The target was an archaeal protein containing a type IV restriction endonuclease Mrr domain.

Target sequence: MEILKREGWMVSRSAASHGAVDVFAAKGGKMLLVQVKSGRARVQKAELEELVEWGRSSNGDAEVWHFRKGGKLEKRRVHASKGGGA

Starting minibinder sequence: MSEKEALQELKFLIYALKQLKKIMGDSPYFRKFVRHVRRNLKEVKKVKTDSKEILKKIKELEKLLKEA

The predicted pose of the binder on its target:
């Protein structure tokens, strides 16, 4: 997750088998929770629902990041934090 | 893991544990985050260091975990 570090986020990668969140990130009092998918992997309905609940419960942004072949990264925000500020 | 990376991990874990305890309370999601914190603290403690800041942060995080 060098992308997030380059943008100034503190990051913590979840070890394997932790469910819907692969990366926790924090910057300026804001939380970002990321599920990472690659190739032909799909986000299961249960995973998506859990990721949304993580965002809601933590008042953070929740996103699915999909790394496609050819190095393309597709981001999908599935939950946005409330009160776009402090 | 380098000392710089360990310090950043500790800063993140302390901050996030405090914030999520306030927001989530004693919920299944908070308990999942506590497991994440415990696992990552174990990895951080493998880093041999004389840094007083890192050692202080480790003690602070351990205290927070006992209270969680």
């Amino acid at each position: 997750m060098e992308i997030l570090k380059r943008e100034g986020w503190m990051v913590s990668r979840s070890a394997a088998s932790h469910g819907a969140v692969d990366v926790f990130a924090a910057k300026g009092g804001k939380m970002l929770l990321v599920q990472v998918k690659s190739g032909r992997a799909r986000v299961q309905k249960a995973e998506l629902e859990e990721l949304v609940e993580w965002g809601r419960s933590s008042n953070g942004d929740a996103e699915v990041w999909h790394f496609r072949k050819g190095g393309k990264l597709e981001k999908r925000r599935v939950h946005a934090s409330k009160g776009g500020g402090a | 893991m380098s000392e710089k990376e360990a310090l950043q991990e500790l800063k993140f874990l302390i901050y996030a544990l405090k914030q999520l305890k306030k927001i989530m309370g004693d919920s299944p999601y908070f308990r999942k985050f506590v497991r994440h914190v415990r696992r990552n603290l174990k990895e951080v403690k493998k880093v041999k260091t004389d840094s007083k800041e890192i050692l202080k942060k480790i003690k602070e995080l351990e205290k927070l975990l006992k209270e969680a």

All structures, and all gains, losses and neutral effects described here, were computed rather than measured.

The first variant carried Gln8→Asn in the binder's first helix, where glutamine had rested against target Met10. The predicted consequence for complex formation was a gain, and the variant became the incumbent. Asn8 kept that contact and hydrogen-bonded to the backbone of target Trp9 and Val11, suggesting that the shorter amide was better placed. Nearby, binder Glu5 gained a salt bridge to target Lys5.

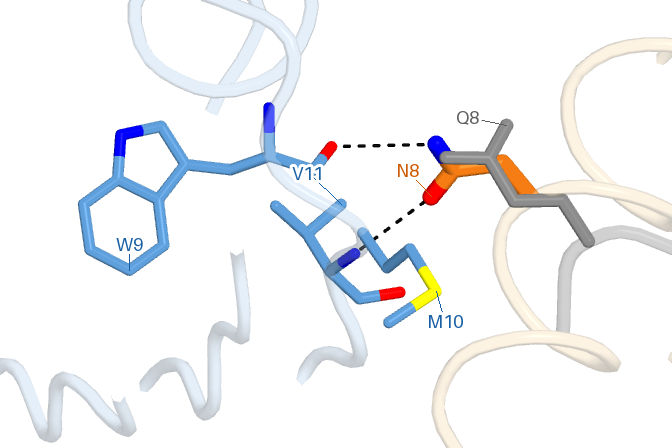
Gln8→Asn is shown with target Trp9, Met10 and Val11, the old side chain gray, the new one orange and target residues blue. These views use one predicted model apiece and draw its polar contacts as dashes; the description keeps to bonds found in a majority of the models.

Ala16→Ile altered a first-helix residue that had only grazed target Met31. Set against the incumbent, its predicted binding was inferior. The complex could not be modelled reliably; possibly the branched side chain needed more room than was available.

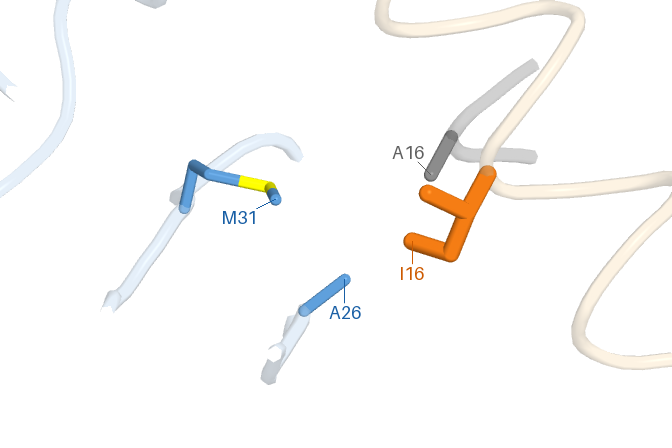
Ala16→Ile is shown with target Ala26 and Met31.

Ile23→Ser/Tyr29→His/His36→Phe spanned the first two helices. The isoleucine had touched target Ser58 and the tyrosine target Glu53 and Trp54, while the histidine had hydrogen-bonded to target Ser12 and lain against Ser14 and Phe24. This binder was expected to attach less firmly. No dependable bound arrangement emerged. Phenylalanine cannot supply histidine's hydrogen bond, although any of the mutations could have been responsible.

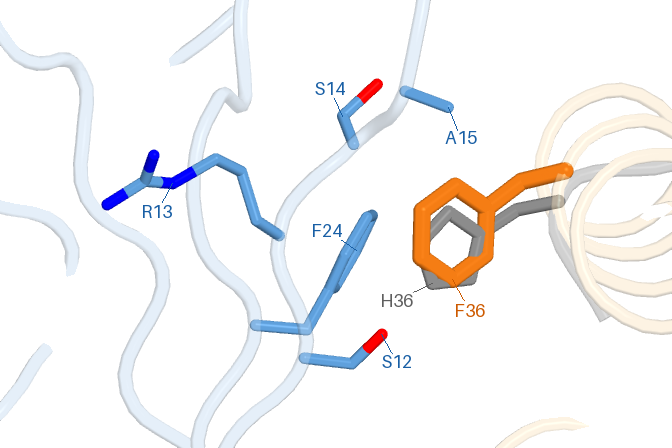
His36→Phe is shown with target Ser12, Ser14 and Phe24.

In Lys4→Arg/Asn8→Met/Gln19→Leu, all in the first helix, only the asparagine had engaged the target, at Trp9, Met10 and Val11. Computed affinity stayed about where it was, and the incumbent was retained. Arg4 and Met8 made no lasting contact, whereas Leu19 reached target Gly29 and Met31. New nonpolar packing may have offset the lost hydrogen bonds.

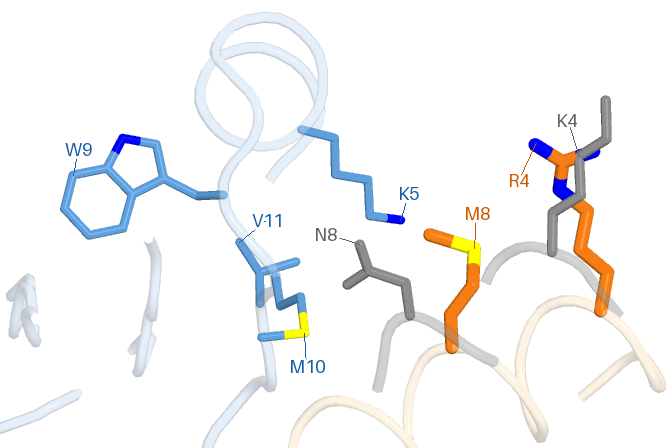
Asn8→Met and Lys4→Arg are shown with target Lys5, Trp9, Met10 and Val11.

Tyr29→Thr replaced the second-helix ring that had lain against target Glu53 and Trp54. The variant was predicted to be roughly on par with the incumbent and was not adopted. Threonine still touched target Trp54, suggesting that an aromatic ring was dispensable here.

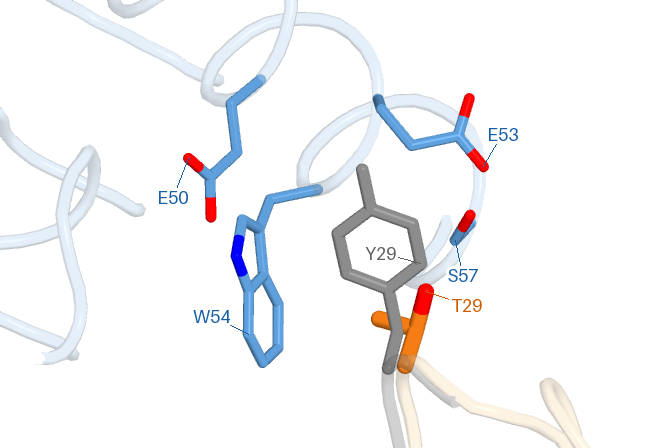
Tyr29→Thr is shown with target Glu50, Glu53, Trp54 and Ser57.

Gln19→Leu/Leu61→Val changed residues in the first and third helices, neither previously in sustained contact with the target. Predicted affinity increased greatly, and both mutations entered the incumbent. Leu19 again lay against target Gly29 and Met31, while Val61 stayed off the interface. Binder Asn8 lost its contacts with target Trp9 and Met10, and binder Glu5 its salt bridge. Hydrophobic packing of leucine against methionine seemed the likeliest source of the gain, although neither mutation was tested alone.

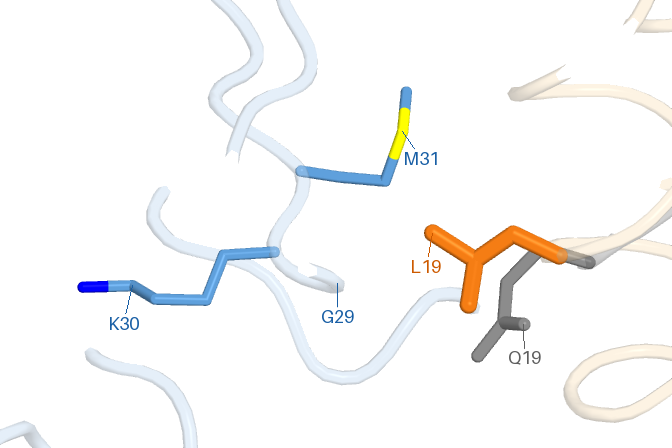
Gln19→Leu is shown with target Gly29, Lys30 and Met31.

Lys4→Arg/Asp50→Ser/Lys52→Pro affected the first helix, a loop and the third helix, at positions without regular target partners. It made essentially no difference to modelled complex formation and was set aside. The replacements likewise found no partners, which probably accounted for their neutrality.

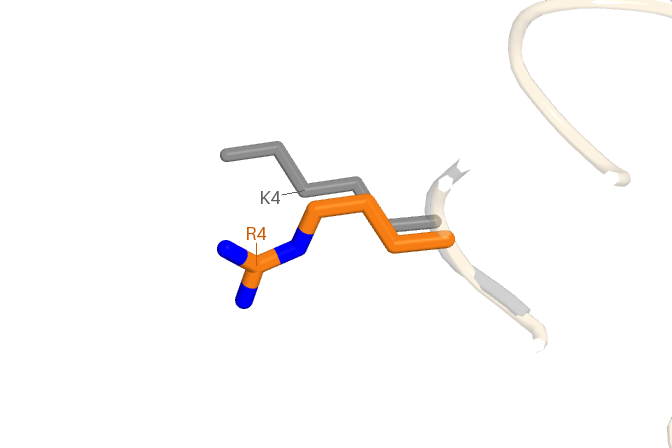
Lys4→Arg is shown, with no target residue close enough to draw.

Ser27→Ile/Arg39→Trp replaced a loop serine that had made no stable target contact and a second-helix arginine that had leaned on target Ala15. Computed binding proved far inferior to the incumbent's. Ile27 merely brushed target Ser57 and Trp39 still met target Ala15, but binder Asn40 lost its hydrogen bonds to target Ser12 and the Arg13 backbone. The bulky indole may have disturbed its polar neighbour.

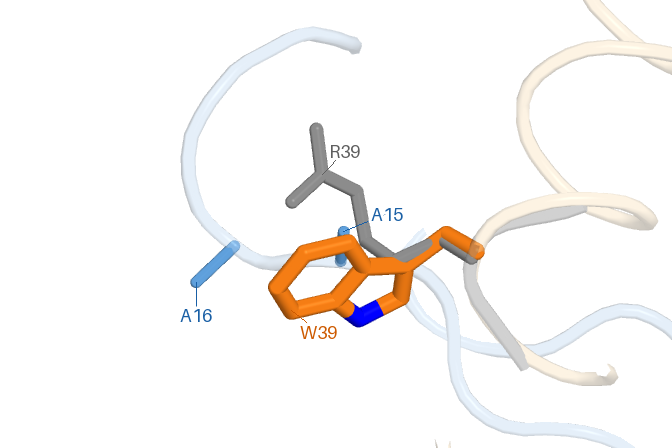
Arg39→Trp is shown with target Ala15 and Ala16.

In Phe12→Trp/Tyr29→Met, the first-helix phenylalanine had covered the target's strands at Met10 to Ser12, Phe24 to Ala26 and Met31, and the tyrosine had met target Glu53, Trp54 and Ser57. The binder was predicted to attach much less firmly. Its placement on the target became uncertain. Since position 29 had tolerated threonine, an oversized ring at position 12 was the more plausible cause.

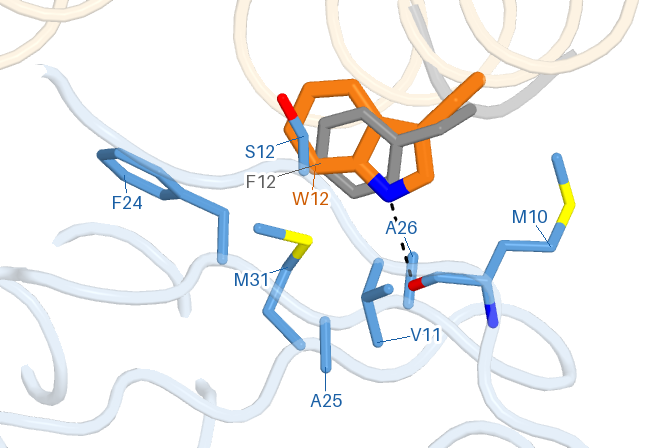
Phe12→Trp is shown with target Met10, Ser12, Phe24, Ala26 and Met31.

Ile23→Tyr/Tyr29→Asn/Lys32→Met altered residues facing the target helix from Glu50 to Ser58, where the lysine had formed a salt bridge with Glu50 and lain along Trp54. Modelled affinity fell sharply. Tyr23 reached target Ser58 and Asn59, but Asn29 retained only target Trp54, which Met32 scarcely touched. Losing the charge pair and thinning the packing around the tryptophan may both have contributed.

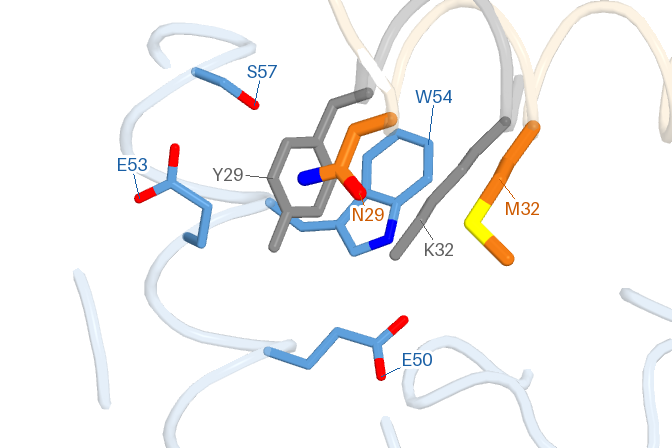
Tyr29→Asn and Lys32→Met are shown with target Glu50, Glu53, Trp54 and Ser57.

Of the residues changed by Glu5→Asp/Tyr15→Glu/Lys56→Ser, only the first-helix tyrosine had consistently met the target, touching Met10 and Ala26 and hydrogen-bonding to the Gly29 backbone. The variant was predicted to bind far more loosely than the incumbent. Glu15 kept the other contacts but lost target Ala26, while Asp5 formed a salt bridge with target Lys5. That bridge apparently could not compensate for exchanging an aromatic ring for a charge on a largely nonpolar patch.

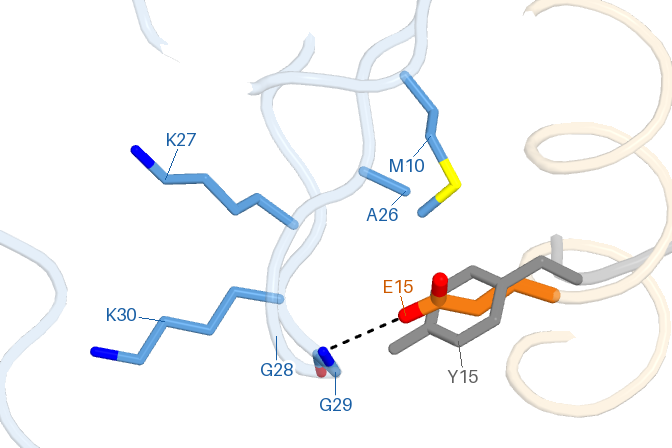
Tyr15→Glu is shown with target Met10, Ala26 and Gly29.

Asp26→Gly removed a loop side chain with no persistent target contact. Computed affinity was approximately maintained, and the incumbent stood. Glycine made no contact either, suggesting that this side chain mattered little.

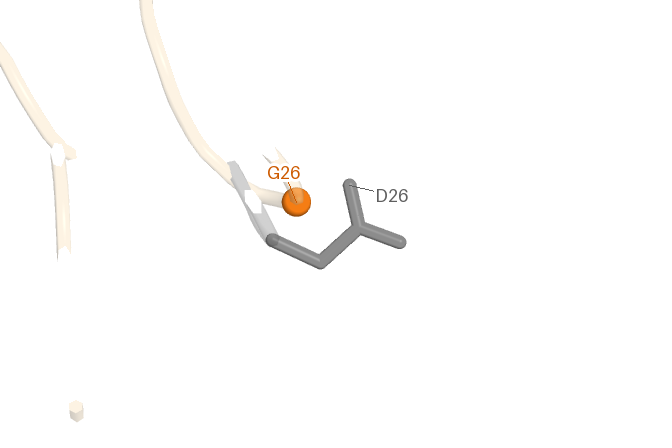
Asp26→Gly is shown, with no target residue near enough to include.

Arg39→Tyr replaced the second-helix arginine beside target Ala15. The predicted effect on complex formation was a loss. Tyrosine kept the same contact, so the contacts left this unexplained, although both aromatic replacements at this position had accompanied a decline.

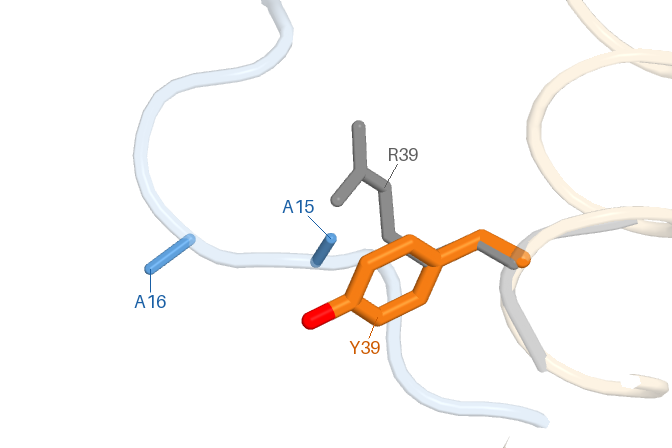
Arg39→Tyr is shown with target Ala15 and Ala16.

Leu13→Lys/Ser27→Asp changed a first-helix leucine that had lightly touched target Ser12 and the unengaged loop serine. Compared with the incumbent, its modelled binding was markedly inferior. No trustworthy bound structure was obtained. Leucine may have supported the binder's own core, where a charge would be costly, but the aspartate could also have contributed.

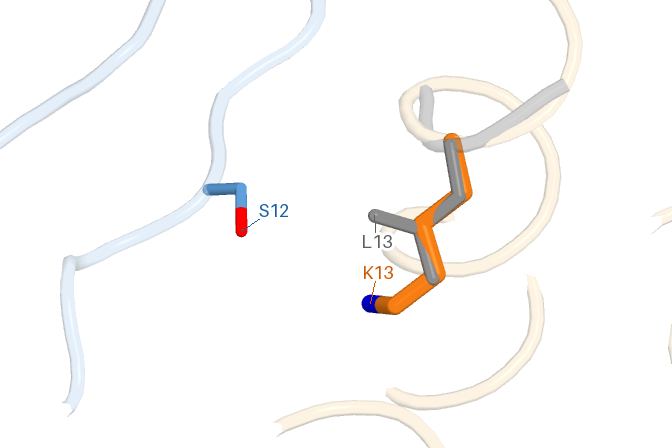
Leu13→Lys is shown with target Ser12.

Lys4→Arg/Glu43→Met/Lys52→Arg placed a mutation in each helix, all at positions lacking stable target contacts. This binder was expected to attach more firmly and became the incumbent. None of the new side chains engaged the target, so the contacts offered no explanation.

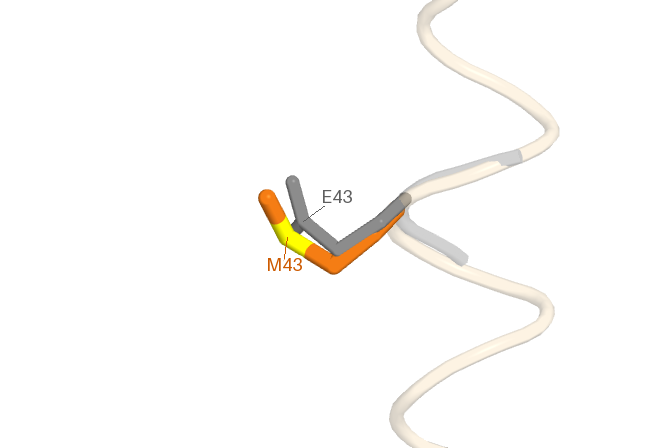
Glu43→Met is shown, with no target residue within drawing range.

In Leu13→Val/Leu20→Phe/Arg39→Pro, binder Leu20 of the first helix had sat against target Met31 and Ser58, while Leu13 had grazed target Ser12, and Arg39 target Ala15 and Ala16. Predicted affinity fell steeply. Phe20 kept leucine's partners, Val13 and Pro39 had none, and binder Met24 lost contact with target Trp54. Proline may have distorted the second helix, or the larger ring may have displaced neighbouring side chains.

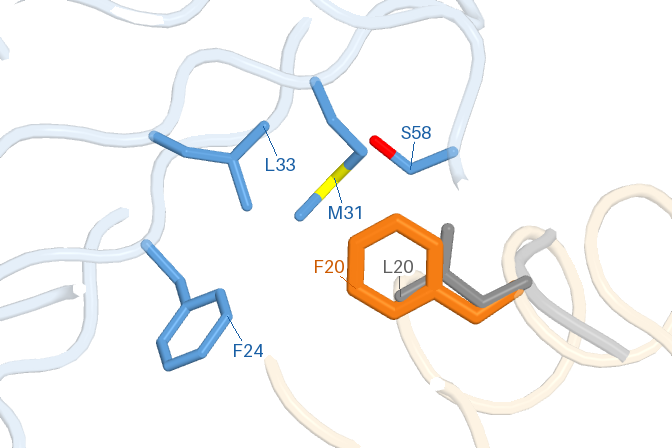
Leu20→Phe is shown with target Phe24, Met31, Leu33 and Ser58.

The best design therefore carried Lys4→Arg/Gln8→Asn/Gln19→Leu/Glu43→Met/Lys52→Arg/Leu61→Val. Its interface was modelled with confidence, and it was predicted to bind far better than the starting design.

Final sequence: MSEREALNELKFLIYALKLLKKIMGDSPYFRKFVRHVRRNLKMVKKVKTDSREILKKIKEVEKLLKEA

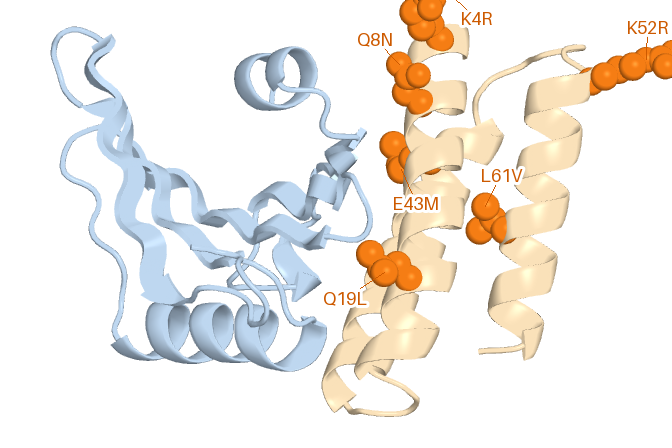
The final complex is shown with the target pale blue, the binder pale orange and side chains differing from the start as orange spheres.

Overall, the predictions favored a closely fitted nonpolar face with polar anchors. In the first helix, Phe12 and Tyr15 covered the target's strands around Met10 and Ala26, and leucines at positions 19 and 20 met target Met31. Binder Ile23, Met24, Tyr29 and Phe33 lined the target helix around Trp54 and Ser58, with threonine also tolerated at position 29. Positively charged Lys32 paired with target Glu50, and binder Glu9, His36 and Asn40 hydrogen-bonded to target Ser12. Asparagine was preferred to glutamine at binder position 8, although its contacts did not persist.

The predictions disfavored isoleucine at binder position 16 and tyrosine at 39. With less certainty, because the mutations came in combination, they also argued against larger rings at 12 or 20, charges at 13 or 15, tryptophan or proline at 39, and nonpolar replacements for the binder's Lys32 or His36.